# A nanobody on the surface of a Fido domain

The surface covered by this nanobody (VHH) centred on a loop of a Fido domain-containing protein from Lactobacillaceae. The loop offered two adjacent phenylalanines, an isoleucine and exposed backbone, with acidic residues on nearby helices. All structures and binding effects described here were predicted by computer, not measured in a laboratory.

Target sequence: MRYLKAEELIAVNTAVLMGTAEKSRIHNAKGLASIIALPQQAFFDIEAYPEINEKIGIVFIKIINLHPFEDGNKRTAVMAAVIMAKLNGFQIDFSNHEIAELALRVAKTDESELNYEDVYVAFDQHLHQLG

Starting nanobody: QLQLVESGGGLVQAGGSMRLSCAASGSIFKGMFGWHRQAPGKQRELVAAIRDDSSNNDDSVKGRFTISRDNTKNTVYLQMNSLKVEDTAVYYCARFVFPGEDAEPYWGQGTQVTVSS

The two are predicted to dock like this:
């Protein structure tokens, strides 16, 4: 399982801001660290997020909700999901519109009301293994 | 916010068995949960964890404690067998809270387990 490093996520944020007036800047360093650690968290060797759709889903949700960057968090969450899938031998088949709408739904829903499982199911339905 | 209420504790003779329950105010599906305990004068320690069909426990209780769950009842259980005096503690159920989350785990009142010799 290949996980994103902090410098890779910063590079993704930089890339999604290219051609805009916005600069890549860390807003929440603690949140960034959490996002990098979360998909591989385990206790007594039990993974908190055992499936690829859950690992991608929690990274996606937390980029949007913890706001690790000053700008471009929704776009960064989308691109990070695509890259994380590719690094692990999967392809995401959401249209650009579909995954943007998912990101908007996460952003507009208070975290205490967000059904995380709905996000995981959405990724499960749109991930397929390459080769 | 998901609320958790522990029950099932009490006084039990060494070598005996007891089952603790952790009732949730909402769905426990896909959540990761643990049972913790705090003996007098000691720090709270995780003794068992569960996620879906995967569960495990600390070496100190291996083979004696079993964590389980029932999604239809939104309840997490701790079956404790071959109880020892050193198992005496207040037992707490909690959903795991990870670094960068907004809040610490909710620690309710817990349920007292007292093992007599």

Numbering runs sequentially along each chain, not by an antibody scheme. Each step edited the best binder so far, called the reference, and was compared with it.

## CDR2 and the acidic edge of the loop

Step 1 was A49L+R51S. In the binder's CDR2, Ala49 grazed target Phe43, Phe44 and Ile46. Arg51 hydrogen-bonded to the backbone of target Ala48, rested against Pro50 and formed a salt bridge with Glu54. The variant ranked worse. It had no reliable pose, plausibly because serine lacks arginine's reach and charge, though leucine may also have crowded the loop.

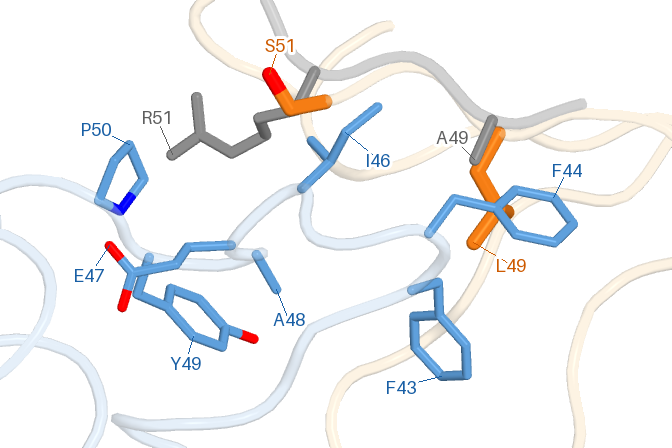
A49L+R51S laid onto the reference pose, with old side chains gray, new ones orange and target residues, including Phe44 and Ala48, blue. The close-ups each come from a single predicted structure, whose polar contacts are dashed; some don't hold up in repeat predictions, and the text doesn't count them.

Step 2, R51Y+P99Y, replaced the same arginine along with CDR3's Pro99, which brushed target Gln41. This was a poorer predicted binder, and its placement was uncertain. Tyrosine can hydrogen-bond but cannot form a salt bridge, which may have mattered.

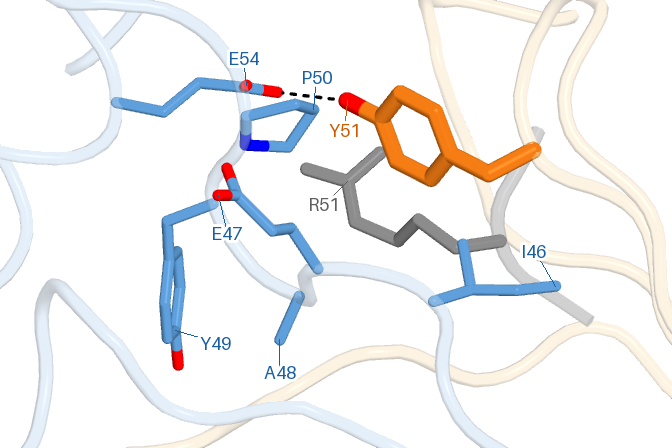
R51Y beside target Ala48, Pro50 and Glu54.

## CDR1 and CDR2 around the hydrophobic loop

Step 3 made K30T+S55H. Binder Lys30 lay against target Glu117, and Ser55 only skimmed target Ile46. The design ranked about the same and was not kept. Thr30 retained the packing and hydrogen-bonded to Glu117, perhaps offsetting the lost charge.

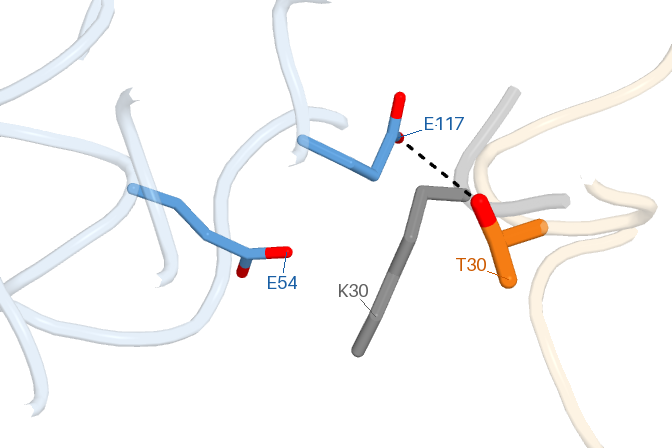
K30T with target Glu54 and Glu117.

In step 4, F29L+N56V, the outgoing Phe29 touched target Glu117, while Asn56 nestled against target Phe44 and Ile46 and hydrogen-bonded to the Phe44 backbone. The pair ranked worse, with no dependable pose. Valine's side chain cannot hydrogen-bond, a possible cause that could not be separated from the loss of the binder's aromatic ring.

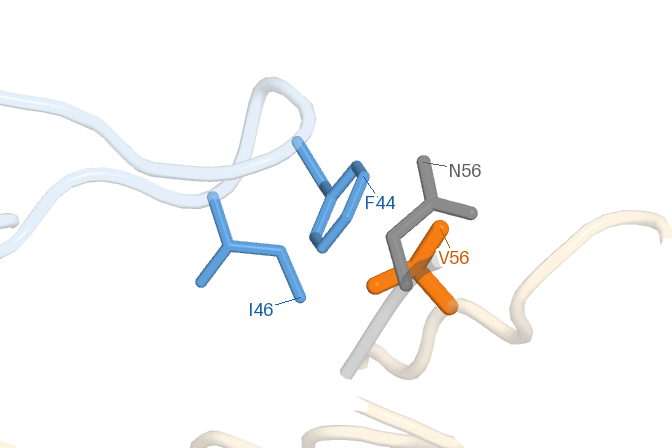
N56V with target Phe44 and Ile46.

Step 5, R51N+S55I, changed the arginine paired with target Glu54 and the serine beside target Ile46. A poorer predicted binder resulted, without a clear binding position. Asparagine, short and neutral, probably could not stand in for arginine.

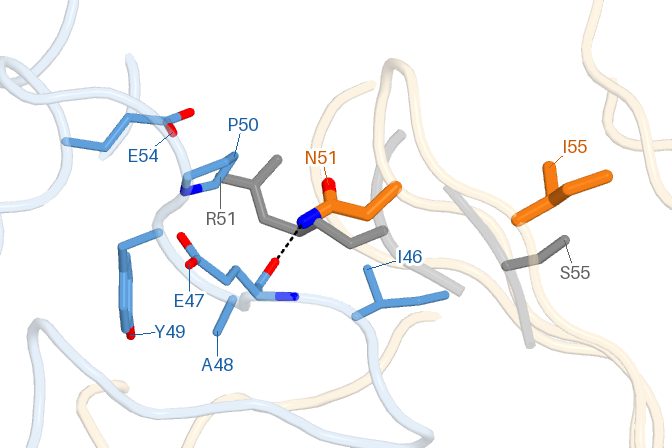
R51N+S55I near target Ile46, Ala48 and Glu54.

Step 6 tried I50F+N57M, where Ile50 and Asn57 lightly touched target Ile46 and Phe44, respectively. The ranking hardly moved, and the reference stayed. Phe50 made no lasting contact and Met57 still only grazed target Phe44, so the larger side chains apparently added little packing.

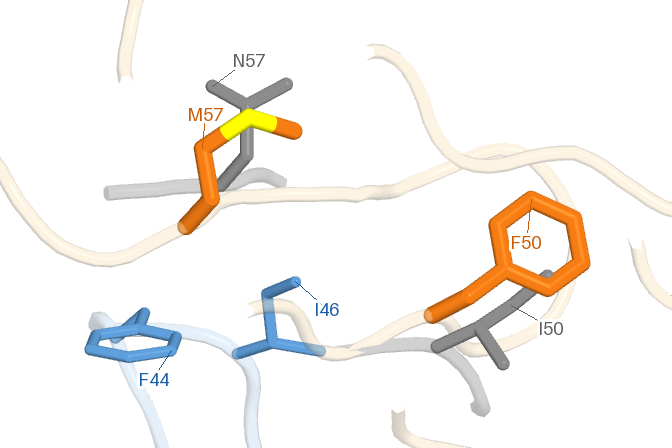
I50F+N57M with target Phe44 and Ile46.

Step 7 was R51Q+D58F, replacing the salt-bridging arginine and an aspartate that leaned on target Phe44. It ranked worse and could not be placed with confidence. Glutamine offers hydrogen bonds without charge, again suggesting that charge mattered, although Phe58 may have contributed.

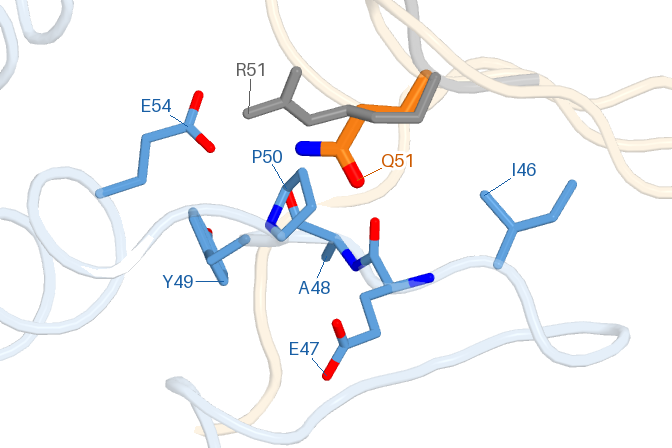
R51Q laid onto the reference pose, near target Ala48, Pro50 and Glu54.

Step 8, I50Y+R51H, altered the light contact with target Ile46 and the bridge to target Glu54. The variant was a poorer predicted binder with no settled pose. Histidine is shorter than arginine and mostly neutral, so it was unlikely to preserve the bridge.

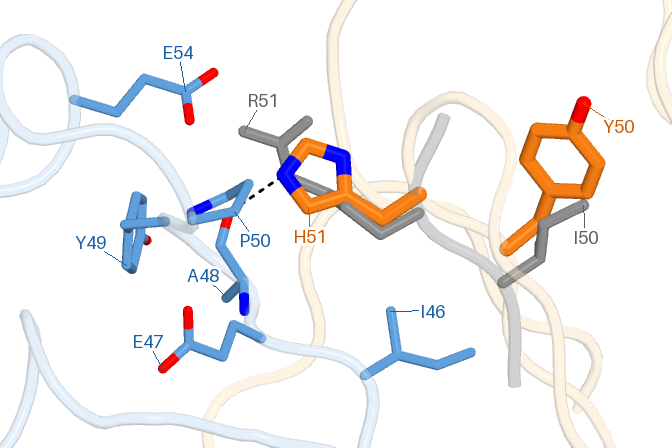
I50Y+R51H beside target Ile46, Pro50 and Glu54.

Step 9, R51Y+D102S, exchanged that arginine together with CDR3's Asp102, which just reached target Glu111. It too ranked worse and lacked a trustworthy pose. Tyrosine had now fared poorly with two different partners, pointing toward the shared edit.

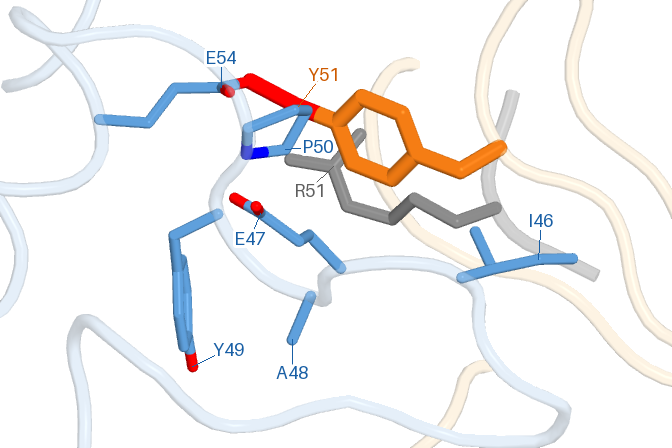
R51Y with target Ala48, Tyr49, Pro50 and Glu54.

Step 10 made M32W+S55I. CDR1's Met32 sat among target Phe43, Ile46 and Ala48, with binder Ser55 at the fringe of that isoleucine. The result was a poorer predicted binder of uncertain placement. Rigid tryptophan may not have fitted where flexible methionine did, though S55I could not be excluded.

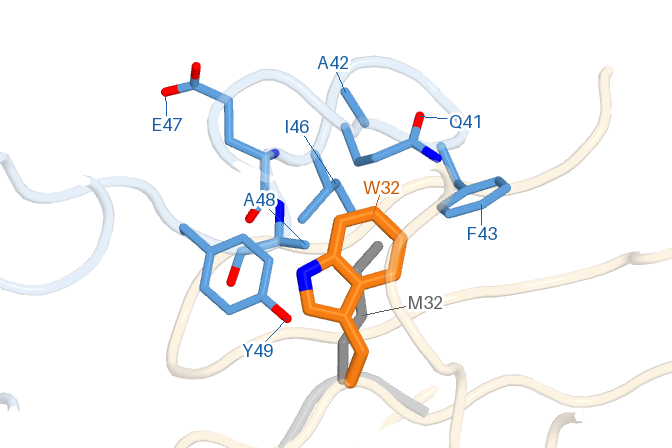
M32W laid onto the reference pose, near target Phe43, Ile46 and Ala48.

## CDR2 and CDR3 between loop and helices

Step 11 applied R51K+P99R to the reference, still the starting design. Arg51 engaged target Ala48, Pro50 and Glu54, whereas Pro99 scarcely met target Gln41. The variant ranked far better and became the reference.

The pose shifted. Lys51 kept the salt bridge and lay against target Ala48 and Pro50, without the backbone hydrogen bond. Arg99 hydrogen-bonded through its own backbone to target Lys62, bonded to the backbones of target Glu111, Ser112 and Leu114, and pressed against Ser112 and Tyr116. Arginine's long side chain carries several donors suited to backbone carbonyls, so this network probably drove the gain, although neither edit was tested alone.

Elsewhere, binder Ala49 settled against target Phe44, the Gly100 backbone bonded to target Tyr49, and Asp52 came near the like charge of target Glu51. Binder Met32 lost its packing with target Ala48, as did Asp58 with target Phe44.

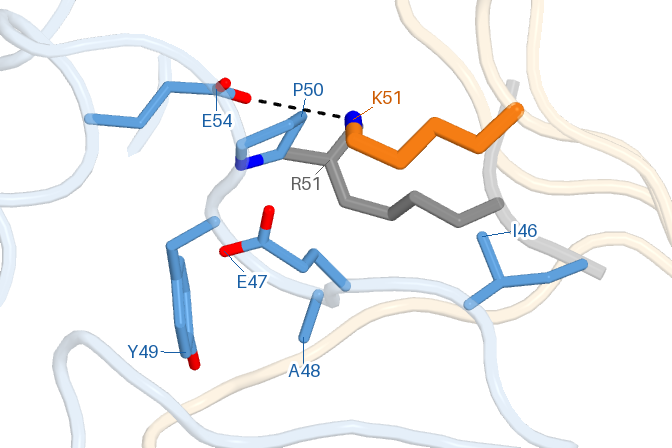
R51K beside target Ala48, Pro50 and Glu54.

Step 12 was A49V+I50L. Ala49 rested on target Phe44, and Ile50 grazed target Ile46. This was a far poorer predicted binder. Val49 contacted target Phe43, Phe44 and Ile46, while Leu50 had no stable contact. Binder Met32, Ser54 and Asp58 gained packing on the same loop, but Arg99 lost its bonds to target Lys62 and Leu114 and its contact with Tyr116. Added bulk may have tilted the binder toward the loop at CDR3's expense.

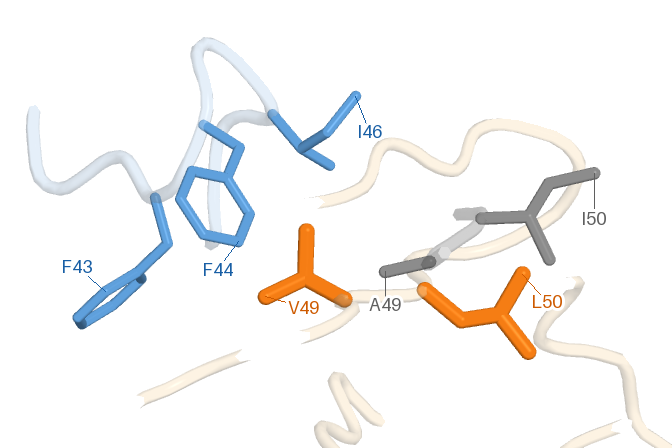
A49V+I50L with target Phe43, Phe44 and Ile46.

Step 13, M32W+G100Y, replaced the methionine against target Phe43 and Ile46 and the glycine whose backbone bonded to target Tyr49. The design ranked far worse, and no convincing pose emerged. Either large ring could have obstructed the fit, and CDR3 may have needed glycine's backbone freedom.

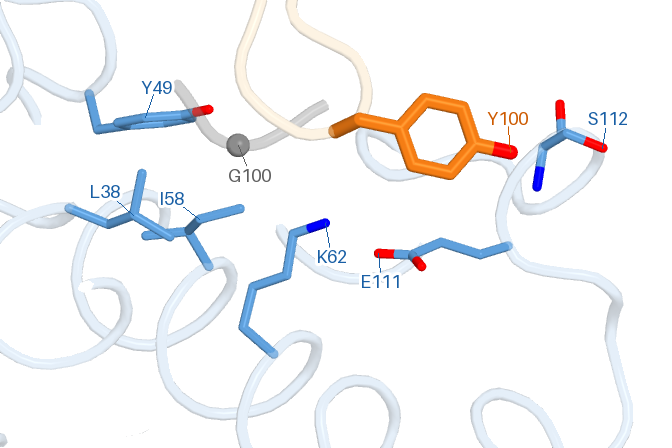
G100Y laid onto the reference pose, among target Leu38, Tyr49, Ile58 and Lys62.

Step 14 made D52L+E101A. Asp52 sat near the negative charges of target Glu51 and Glu54. Glu101 lay against target Leu38, its backbone bonded to target Gln41. The variant was a better predicted binder and became the reference. Leu52 packed against target Pro50 and Glu51, Ala101 kept only the backbone bond, and Lys51 gained a hydrogen bond to the target's Ala48 backbone. Relief of charge repulsion was a likely reason, though each edit's share was unknown.

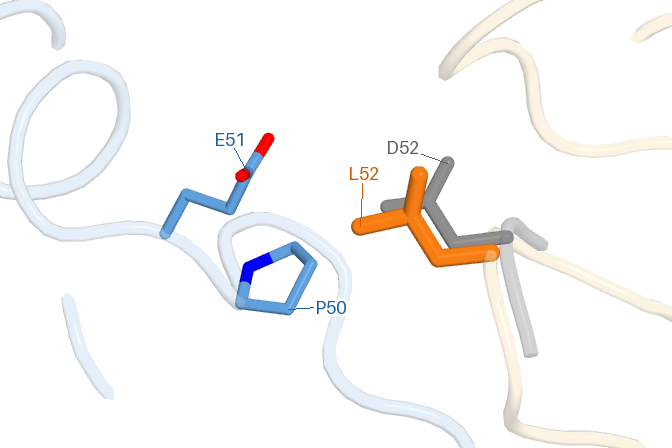
D52L with target Pro50 and Glu51.

Step 15, I50L+D58I, changed residues that merely brushed target Ile46 and Phe44, respectively. It ranked far worse, with no reliable pose. Such faint contacts did not explain the drop.

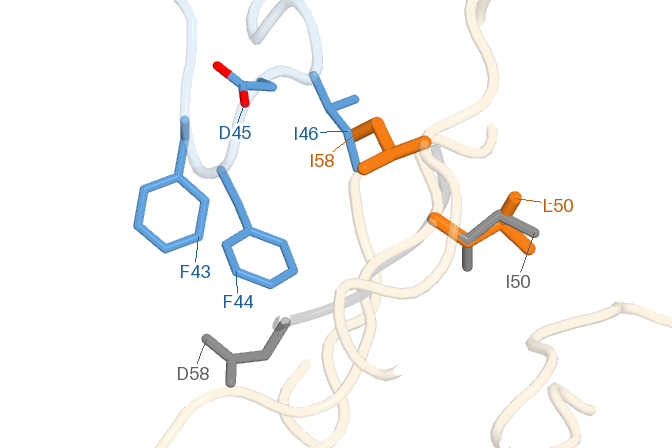
I50L+D58I laid onto the reference pose, near target Phe44, Asp45 and Ile46.

Step 16 tried S54A+N57Y, with Ser54 at the margin of target Ile46 and Asn57 at that of target Phe44. It was about as good a predicted binder as the reference and was not carried forward. Both new residues touched just as lightly, suggesting tolerant edge positions.

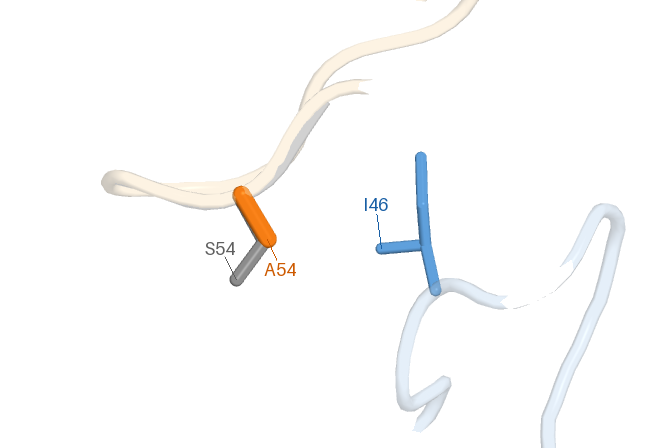
S54A beside target Ile46.

Step 17 was R99T+G100L. Arg99 bonded to target Lys62, Glu111 and Leu114 and lay on Tyr116, while Gly100 bonded to target Tyr49. A far poorer predicted binder resulted. Thr99 kept only its backbone bond to target Lys62, and Leu100 lost the Tyr49 bond, just skimming target Leu38, Gln41, Lys62 and Leu66. These losses probably outweighed the packing that binder Lys51 gained on target Ala48.

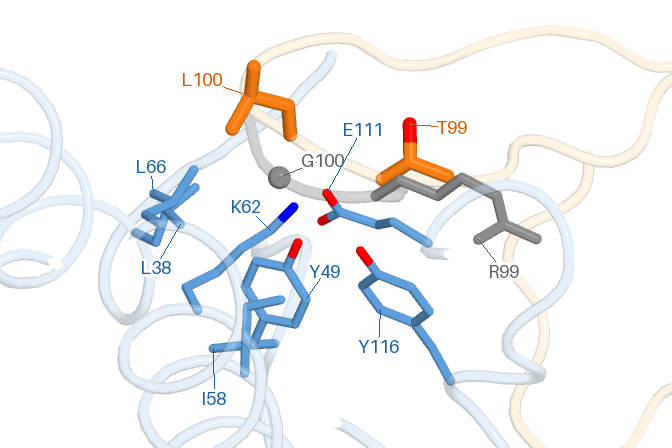
R99T+G100L with target Tyr49, Lys62, Glu111 and Tyr116.

## The interface as a whole

The best design came from step 14 and carried R51K+D52L+P99R+E101A. It ranked far better than the start, and its interface was predicted with confidence.

Final nanobody: QLQLVESGGGLVQAGGSMRLSCAASGSIFKGMFGWHRQAPGKQRELVAAIKLDSSNNDDSVKGRFTISRDNTKNTVYLQMNSLKVEDTAVYYCARFVFRGADAEPYWGQGTQVTVSS

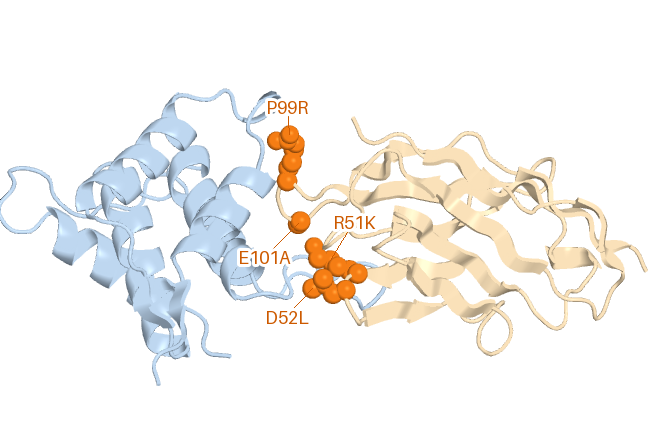
The whole final complex, with the target pale blue, the binder pale orange and side chains that differ from the start as orange spheres.

The predictions favored hydrophobic cover for target Phe43, Phe44 and Ile46, supplied by binder Met32, Leu46, Ala49, Phe96, Phe98 and Ala103, with Asn56 hydrogen-bonding to the loop's backbone. At the acidic edge they favored long, positive side chains: binder Lys30 paired with target Glu51, and binder Lys51 with target Glu54, beside a neutral Leu52. In CDR3 they favored Arg99 reaching the target backbone at Glu111 and Leu114, followed by Gly100 and Ala101 bonding through their own backbones.

Because edits came in pairs, the warnings are inferences. The predictions argued against removing the binder's positive charge at 51, keeping an acid at 52, losing the polar side chain at 56, shortening 99, or adding bulk at 32, 49 or 100. Leucine at 50 and hydrophobic replacements at 58 also appeared only in poorer predicted binders. Extra packing on the target's loop was not favored when it came with the loss of CDR3's hydrogen bonds.